The target was a helix-turn-helix transcriptional regulator from Actinomycetes.

Target sequence: MPFPQLTDREREVLDLLAQGLDNASIARRLVLSEKTVRNRVGEVLAKLRARSRAEAVALARDAGLGSGTGTGTAPGRASGPA

Starting antibody Fv, numbered sequentially along its heavy (H:) and light (L:) chains: VH: QVQLVQSGAEVKKPGSSVKVSCKASGGSSNDLLISWVRQAPGQGLEWMGWIVVIFGVPNYAQKFQGRVIITADESSNTAYMELNSLKSEDTAVYYCAKGEMYFDDYEMTFGEGGLEIWGQGTMVTVSS VL: DIVLTQTPLSLPVSLGDQASISCRSSQSLLGSNGNTYLHWYLQKPGQSPKLLIYKVSNRASGVPDRFSGSGSGTDFTLKISRVEAEDLGVYFCSQNLNFQERTFGAGTKLELK

Here is the predicted structure of the unmutated complex.
Amino acid sequence: MPFPQLTDREREVLDLLAQGLDNASIARRLVLSEKTVRNRVGEVLAKLRARSRAEAVALARDAGLGSGTGTGTAPGRASGPA
Amino acid sequence: QVQLVQSGAEVKKPGSSVKVSCKASGGSSNDLLISWVRQAPGQGLEWMGWIVVIFGVPNYAQKFQGRVIITADESSNTAYMELNSLKSEDTAVYYCAKGEMYFDDYEMTFGEGGLEIWGQGTMVTVSS
Amino acid sequence: DIVLTQTPLSLPVSLGDQASISCRSSQSLLGSNGNTYLHWYLQKPGQSPKLLIYKVSNRASGVPDRFSGSGSGTDFTLKISRVEAEDLGVYFCSQNLNFQERTFGAGTKLELK
């Protein structure tokens, strides 16, 4: 399980970041205020010790997040040679 | 210019707790990324963790996980560090220090540079 | 954790000497954005540490140009071209590479012979 320091909710936010959603889109998706999403993004960045959103997104994508499939366990998408 | 002013020296017994405050003045709450760093007498510097004040979100060094609680009060621009279950080896000067942070509606970055502003330090002595 | 090894641990000098302090990292400090996250601090006796150099070679505000930093990857150097009395104290290197805990070297004491 990548990012064991994150809660399931925080991991969900990270996955949406990795899909390329902005805070407004994440807020709509999760039925949260934009302020709440901003706080969650800040918490995720701090917990990862990521210096920026872009670093967090890159780290998440390298770990297999951001596919958007939602088909149970995310790791089944280790697709062919890249 | 931002200044960090810490609470005064404390003498504590083993097994007790200490809570040190760090008040930022002369700046905006939106740019406060506060680290806690300690220094035992005659020894080097040890990072304990940080907090993003406007979000109230801490991050802890693994060595201190479970013993340290870092909090913030955004309304007063104050960060706090509480260290529990004190031992004699916790005798040290405890510093707060501000790292670089940039935040607007579209971008959030922090931790890009060094610790640019330091508090005056708080001596905590743990003795029986 | 990333270990920073400073040499020498003690550096006796005369005023006016050039001084050179080394910091070696257990792994590369090059971040994904091309920046290298190695910094230098001076702690004078009885004072808080003060940032001197950030990201290898950038002098912090108010730091005299006799201080310079260089290096890449794992090997870094702080130089003082002409040591003055106000430069005496302990110099620490530090790193804050992305996703890592900030760590410090053990320090190099710059002191009069």

However plausible they seem, the structures and binding effects described here were computed, not measured.

The first trial made the mutations H:E107D/L:R102Y. H:Glu107, in CDR-H3, had only grazed target Ser52, and L:Arg102, in CDR-L3, had no steady contact. The pair came out behind in the prediction, so the start remained the working design. The variant could not be placed on the target with confidence, which such sparse original contacts did not explain.

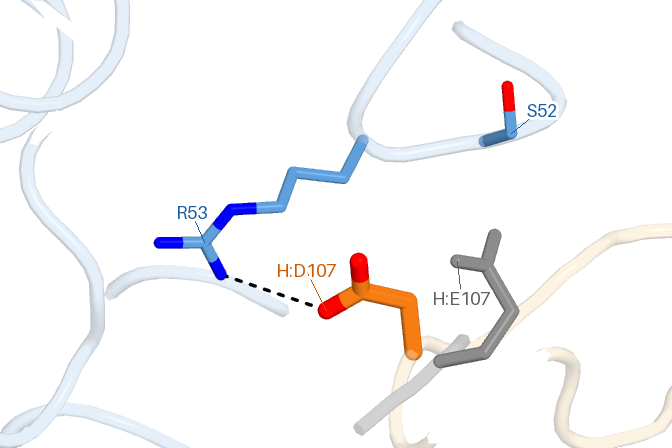
H:E107D near target Ser52 and Arg53, with the old side chain gray, the new one orange and the target's residues blue. Only one of the repeated predictions is pictured each time, with dashes for its possible hydrogen bonds; some don't hold up in repeat predictions, and the text doesn't count them.

Next came H:V57R/H:N59W/L:E101M. In CDR-H2, H:Val57 had rested against target Glu43, while H:Asn59 hydrogen-bonded to Arg49 and the backbone of Ala46 and Lys47. L:Glu101 had formed a salt bridge with Arg49. The combination was predicted to weaken binding and gave no reliable pose. Stripping two polar partners from Arg49 may have hurt, as may crowding CDR-H2 with larger side chains.

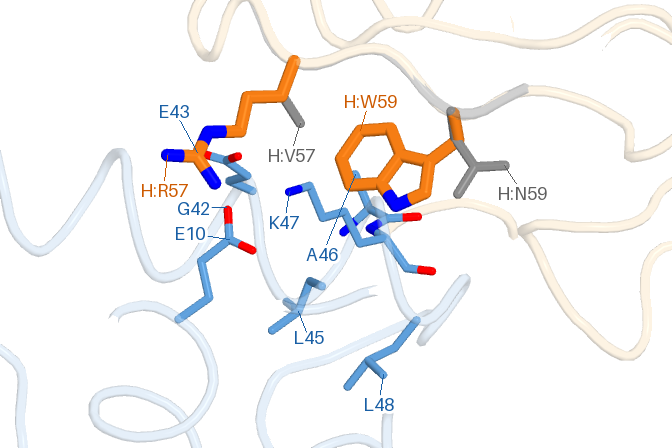
H:N59W and H:V57R, overlaid on the earlier pose, near target Glu43, Ala46 and Lys47.

In H:M108D/H:G111W/L:N33W, the main contact at stake belonged to H:Met108, which had lain against Gly42 and Leu45 on a target helix. H:Gly111 and L:Asn33 had merely brushed target Arg51. Predicted affinity was far lower, and the binding mode became uncertain. An aspartate would be poorly suited to that nonpolar patch, although either bulky tryptophan could also have been responsible.

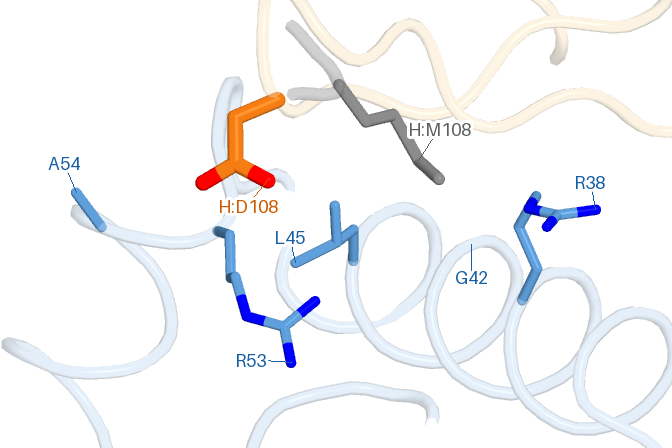
H:M108D near target Arg38, Gly42 and Leu45.

The fourth trial, H:V52N/H:M108A/L:Y37D, altered the same methionine. It also replaced H:Val52, which lightly touched target Ala46, and L:Tyr37 of CDR-L1, which both leaned on and hydrogen-bonded to target Arg51. This variant fell far behind in the prediction, with no dependable pose. Alanine probably left the helix surface uncovered, but its effect could not be separated from the others.

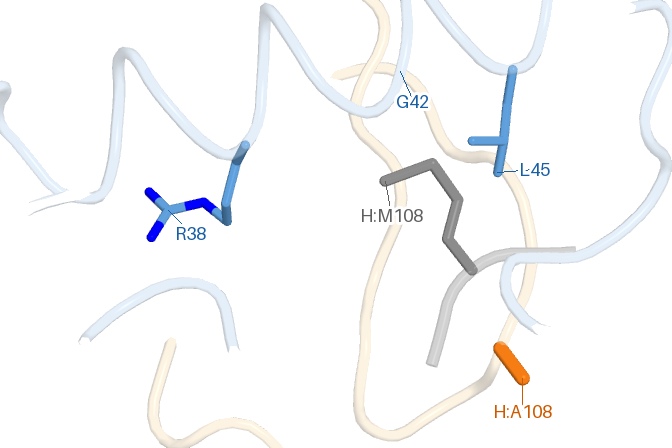
H:M108A beside target Arg38, Gly42 and Leu45.

H:F55I/H:G111V/L:F99L exchanged two aromatic rings and the glycine beside target Arg51. H:Phe55 had covered target Asn39 and Gly42. L:Phe99 had contacted Arg49, Ala50, Glu55 and Leu59, with a backbone hydrogen bond to Arg49. These mutations were predicted to weaken binding greatly, and no convincing complex emerged. Smaller aliphatic side chains may have covered less surface, or valine may not have fitted in place of glycine.

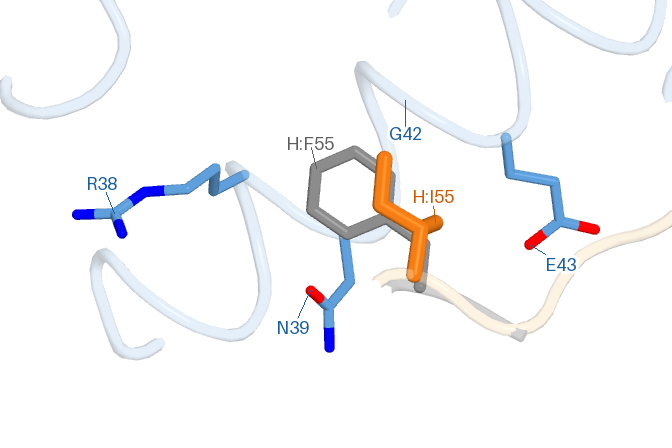
H:F55I, superimposed on the earlier pose, near target Asn39, Gly42 and Glu43.

L:Y37D was then tried alone, replacing the tyrosine that held target Arg51. Predicted affinity was much lower, and the pose was again unresolved. This mutation was therefore enough to account for the fourth trial's outcome. An acid near an arginine sounds attractive, but aspartate may have been too short to reach it, leaving an unpaired charge where the ring had been.

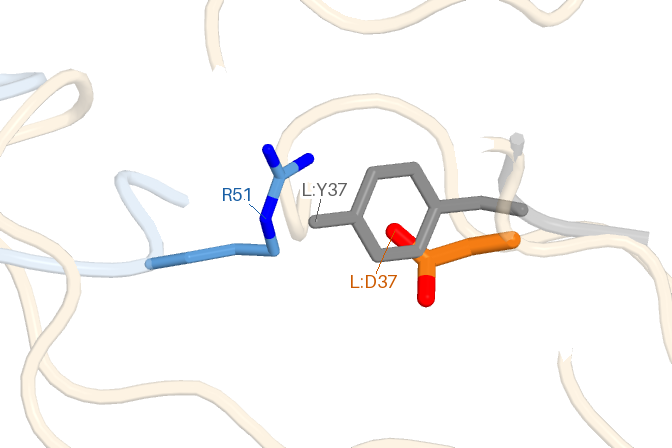
L:Y37D, overlaid on the earlier pose, with target Arg51.

H:G111I isolated the CDR-H3 glycine that just grazed target Arg51. It came out far behind in the prediction and could not be docked with confidence. Since the variants carrying tryptophan and valine here had fared similarly, the loop probably needed either the space or the backbone flexibility that glycine provides.

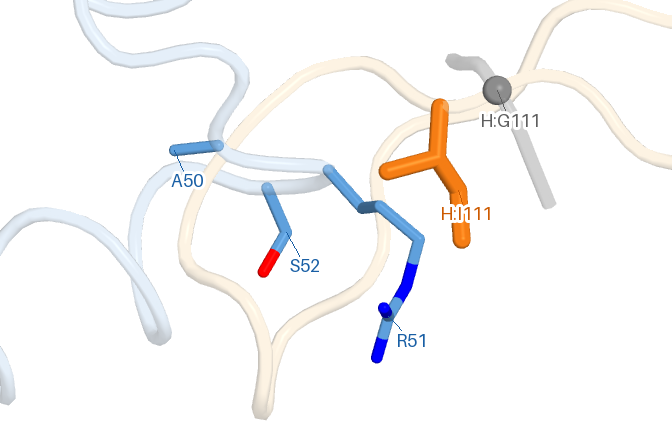
H:G111I, superimposed on the earlier pose, near target Ala50, Arg51 and Ser52.

The eighth trial, H:M108Y/L:Y37A, revisited the methionine on target Gly42 and Leu45 and the tyrosine on target Arg51. The pair was predicted to strengthen binding greatly and became the working design. H:Tyr108 lay across Arg38, Asn39 and Gly42 and hydrogen-bonded to Asn39, while L:Ala37 made no steady contact. Nearby, H:Asp105 and H:Tyr106 gained backbone hydrogen bonds to target Arg38 and Asn23, respectively, and H:Glu107 formed a salt bridge with Arg53. H:Asn59 lost its bond to Ala46.

Glycine leaves a flat opening on a helix, which plausibly suited a ring whose hydroxyl could reach a polar neighbor. Neither mutation was tested alone, so the credit could not be divided, but L:Tyr37 was evidently dispensable in this setting.

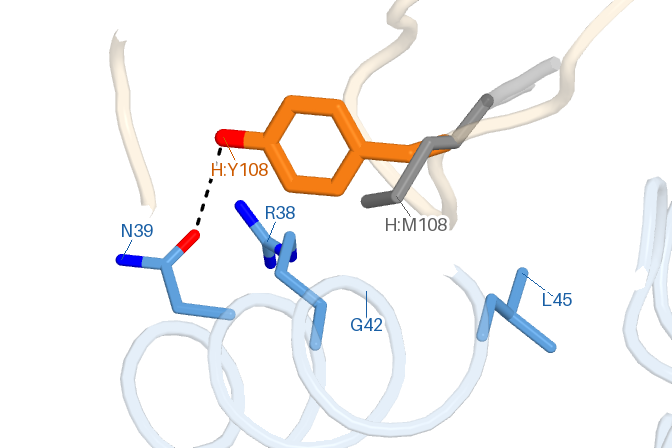
H:M108Y with target Arg38, Asn39, Gly42 and Leu45.

H:E112Y replaced a CDR-H3 glutamate that lay against target Arg51 and formed a salt bridge with it. Predicted affinity was lower than for the working design. The tyrosine still touched and hydrogen-bonded to Arg51, but could not pair with its charge, the likeliest cost. Elsewhere, L:Glu101 gained a salt bridge to Arg49, while contacts from H:Val57, H:Asn59 and H:Asp105 dropped away.

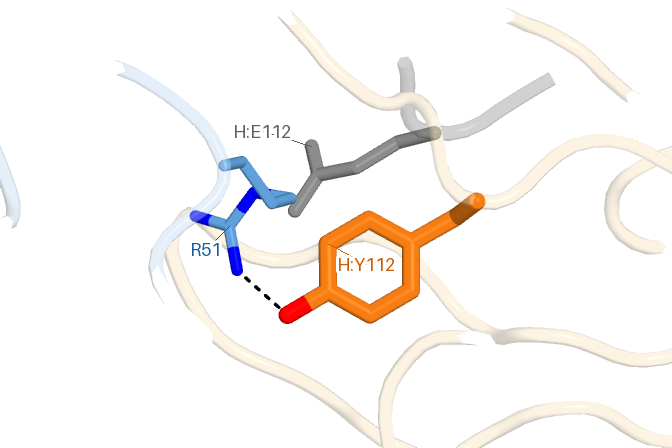
H:E112Y beside target Arg51.

H:N59S shortened the asparagine that both hydrogen-bonded to target Arg49 and nestled against it. The mutation was predicted to weaken binding. Serine kept the hydrogen bond but lost the close packing, suggesting that the fit of the side chain mattered along with its polarity.

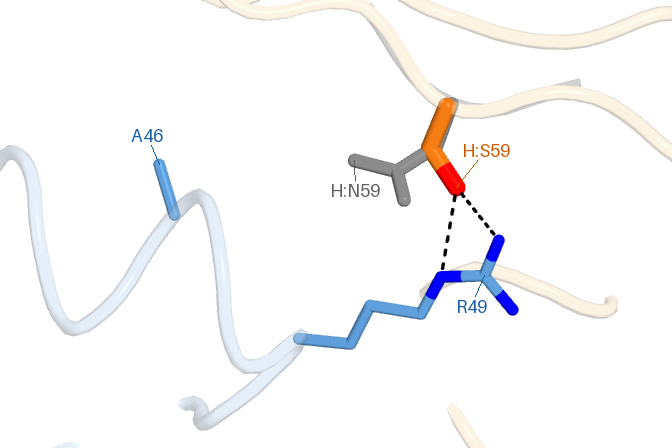
H:N59S near target Ala46 and Arg49.

L:S32N lengthened a CDR-L1 serine that by then hydrogen-bonded to target Arg51. It came out ahead in the prediction and was carried forward. Asparagine made a hydrogen bond to the same residue, and H:Glu112 stopped packing against Arg51. The amide may have offered better geometry, but the contacts gave no clear explanation.

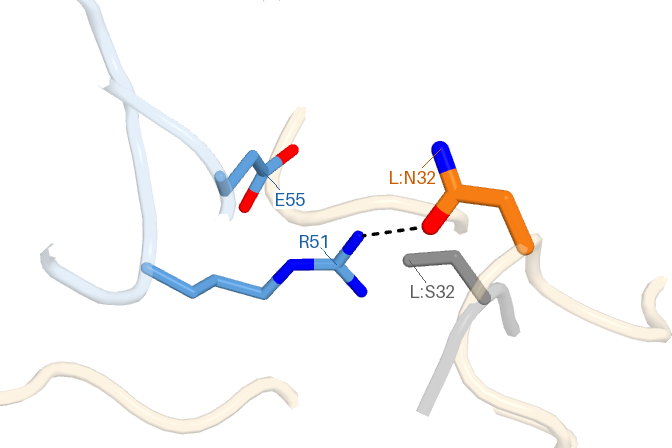
L:S32N near target Arg51 and Glu55.

H:F110V targeted the CDR-H3 phenylalanine that sat on target Leu45, Ala46 and Arg51 and shared a backbone hydrogen bond with Arg51. Predicted affinity was far lower, with no trustworthy pose. Valine was probably too small to span this patch between helix and loop, and losing the ring may also have unsettled the backbone pairing.

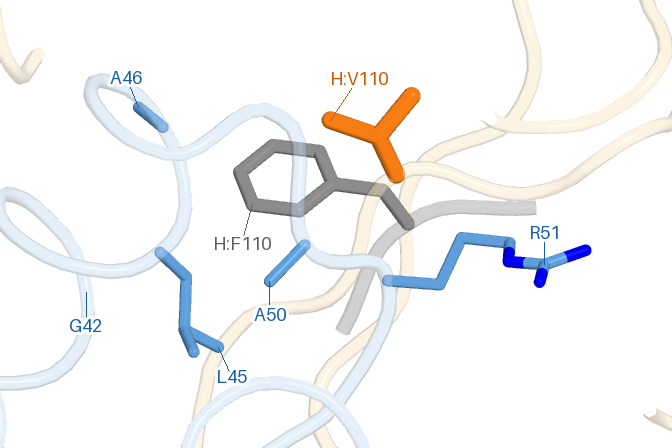
H:F110V, overlaid on the earlier pose, near target Leu45, Ala46 and Arg51.

The thirteenth trial combined H:V57I/L:N96E/L:R102Y. H:Val57 had been touching target Ala46 and Lys47, whereas neither CDR-L3 residue had a steady contact. Predicted affinity was higher, and all three mutations entered the working design. H:Ile57 extended its reach to Glu43, L:Glu96 made a salt bridge and a backbone hydrogen bond to Arg51, and L:Tyr102 stayed clear of the target. H:Glu112 packed against Arg51 again, while L:Asn32 lost its bond to Arg51 and H:Val52 its contact with Ala46. Fuller helix coverage and another acid at Arg51 were both plausible contributors.

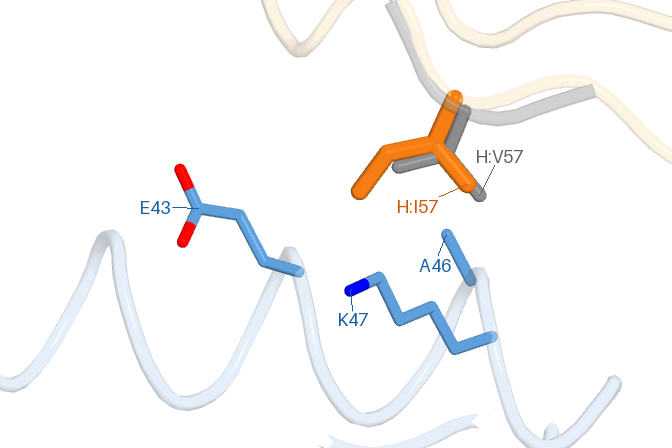
H:V57I with target Glu43, Ala46 and Lys47.

H:Y108F/L:E96N/L:E101Y removed the hydroxyl bonded to target Asn39, the new acid at Arg51, and a glutamate that now only skimmed Arg49. The variant came out far behind in the prediction, and its pose shifted. H:Phe108 kept Arg38 and Gly42 but lost Asn39, and L:Asn96 had no steady contact. L:Tyr101 leaned on and hydrogen-bonded to Arg49, and its CDR-L3 neighbors gained contacts, but CDR-H2 loosened its hold on Asn39 and Ala46. The lost polar interactions and the shift probably outweighed those gains.

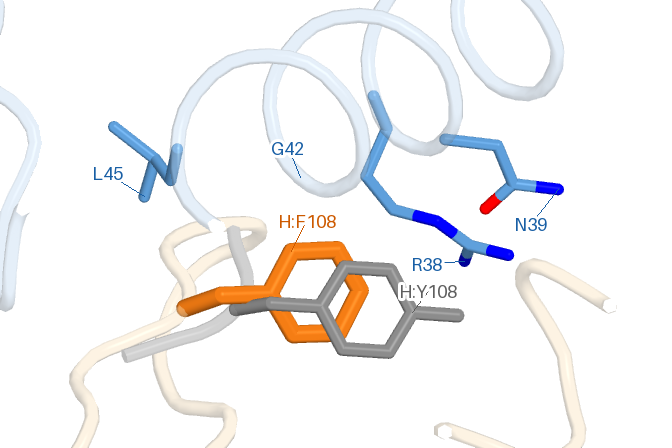
H:Y108F near target Arg38, Asn39, Gly42 and Leu45.

H:I57V/H:E107D/L:N32S reversed two earlier mutations and shortened a glutamate. H:Ile57 had spanned target Glu43, Ala46 and Lys47, H:Glu107 now lay only loosely by Arg38 and Arg53, and L:Asn32 had no steady partner. The set was predicted to weaken binding sharply. H:Val57 no longer reached Glu43, and H:Asp107 pressed against Arg53 in a salt bridge. L:Ser32 and L:Asn33 hydrogen-bonded to Arg51, while L:Glu96 lost its backbone bond there. Reduced helix coverage may have contributed, but no single cause could be identified.

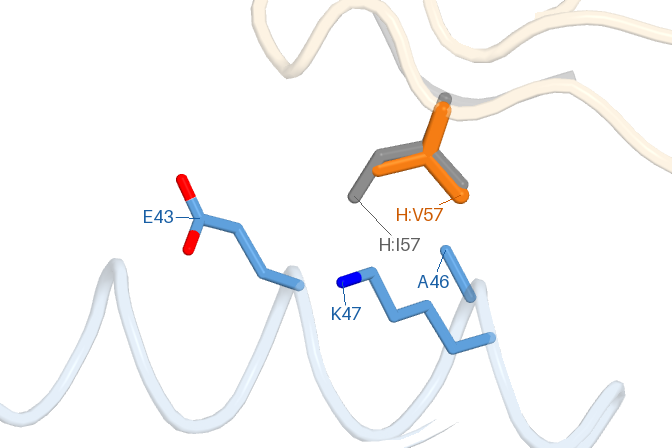
H:I57V beside target Glu43, Ala46 and Lys47.

H:I54K/H:E107D paired the same shortening, next to target Arg38 and Arg53, with a mutation at a CDR-H2 isoleucine that had no steady contact. Predicted affinity was essentially unchanged, and the working design was kept. H:Lys54 just brushed target Asn39, and H:Asp107 again formed a close salt bridge with Arg53. Either both mutations mattered little or their effects canceled.

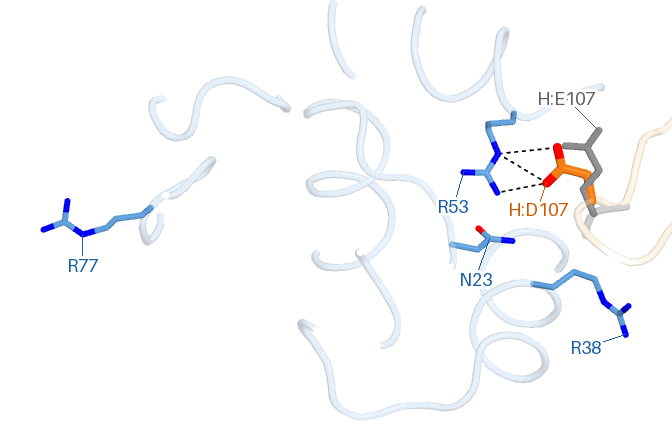
H:E107D, from the H:I54K/H:E107D variant, with target Asn23, Arg38, Arg53 and Arg77.

H:E107D was then made by itself, at the glutamate loosely flanking target Arg38 and Arg53. It came out far behind in the prediction. The salt bridge to Arg53 formed, but H:Asp104 lost its backbone bond to Arg38, H:Tyr106 its packing on Arg53, and H:Tyr108 its packing on Asn39. The shorter acid may have pulled CDR-H3 out of position to reach its partner. H:I54K had apparently offset this in the previous trial, though its faint contact did not explain how.

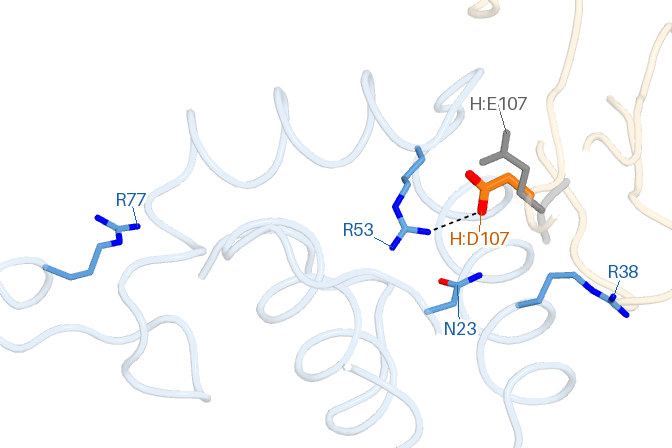
H:E107D alone, with target Asn23, Arg38, Arg53 and Arg77.

The best design overall came from the thirteenth trial and carried H:V57I/H:M108Y/L:S32N/L:Y37A/L:N96E/L:R102Y. Its interface was modeled with confidence, and its predicted affinity was far higher than that of the start.

Final design: VH: QVQLVQSGAEVKKPGSSVKVSCKASGGSSNDLLISWVRQAPGQGLEWMGWIVVIFGIPNYAQKFQGRVIITADESSNTAYMELNSLKSEDTAVYYCAKGEMYFDDYEYTFGEGGLEIWGQGTMVTVSS VL: DIVLTQTPLSLPVSLGDQASISCRSSQSLLGNNGNTALHWYLQKPGQSPKLLIYKVSNRASGVPDRFSGSGSGTDFTLKISRVEAEDLGVYFCSQELNFQEYTFGAGTKLELK

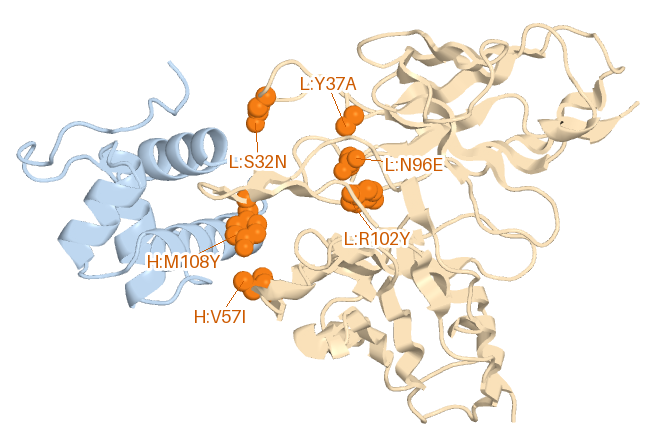
The whole final complex, with the target pale blue, the binder pale orange and side chains that differ from the start as orange spheres.

The predictions favored a binder that covered the target's helix from Arg38 to Lys47 with large, mostly aromatic side chains. The best design placed H:Tyr108 and H:Phe55 over Asn39 and Gly42, with the tyrosine also hydrogen-bonding to Asn39, and H:Ile57 along Glu43, Ala46 and Lys47. H:Phe110, on Leu45, Ala46 and Arg51, had the clearest individual support for needing a large side chain.

At the target's adjoining loop, the predictions favored long acids around Arg51, supplied by H:Glu112 and L:Glu96, and a snug polar partner for Arg49 in H:Asn59. L:Phe99 lay against both arginines, while H:Tyr106 engaged Asn23 and Arg53.

They disfavored bulk at H:Gly111, shrinking H:Phe110 or H:Asn59, and trading the charge of H:Glu112 for a ring. Aspartate at L:37 or H:107 was also best avoided. Even on this arginine-rich surface, an acid seemed useful only when it could reach its partner without disturbing the neighboring contacts.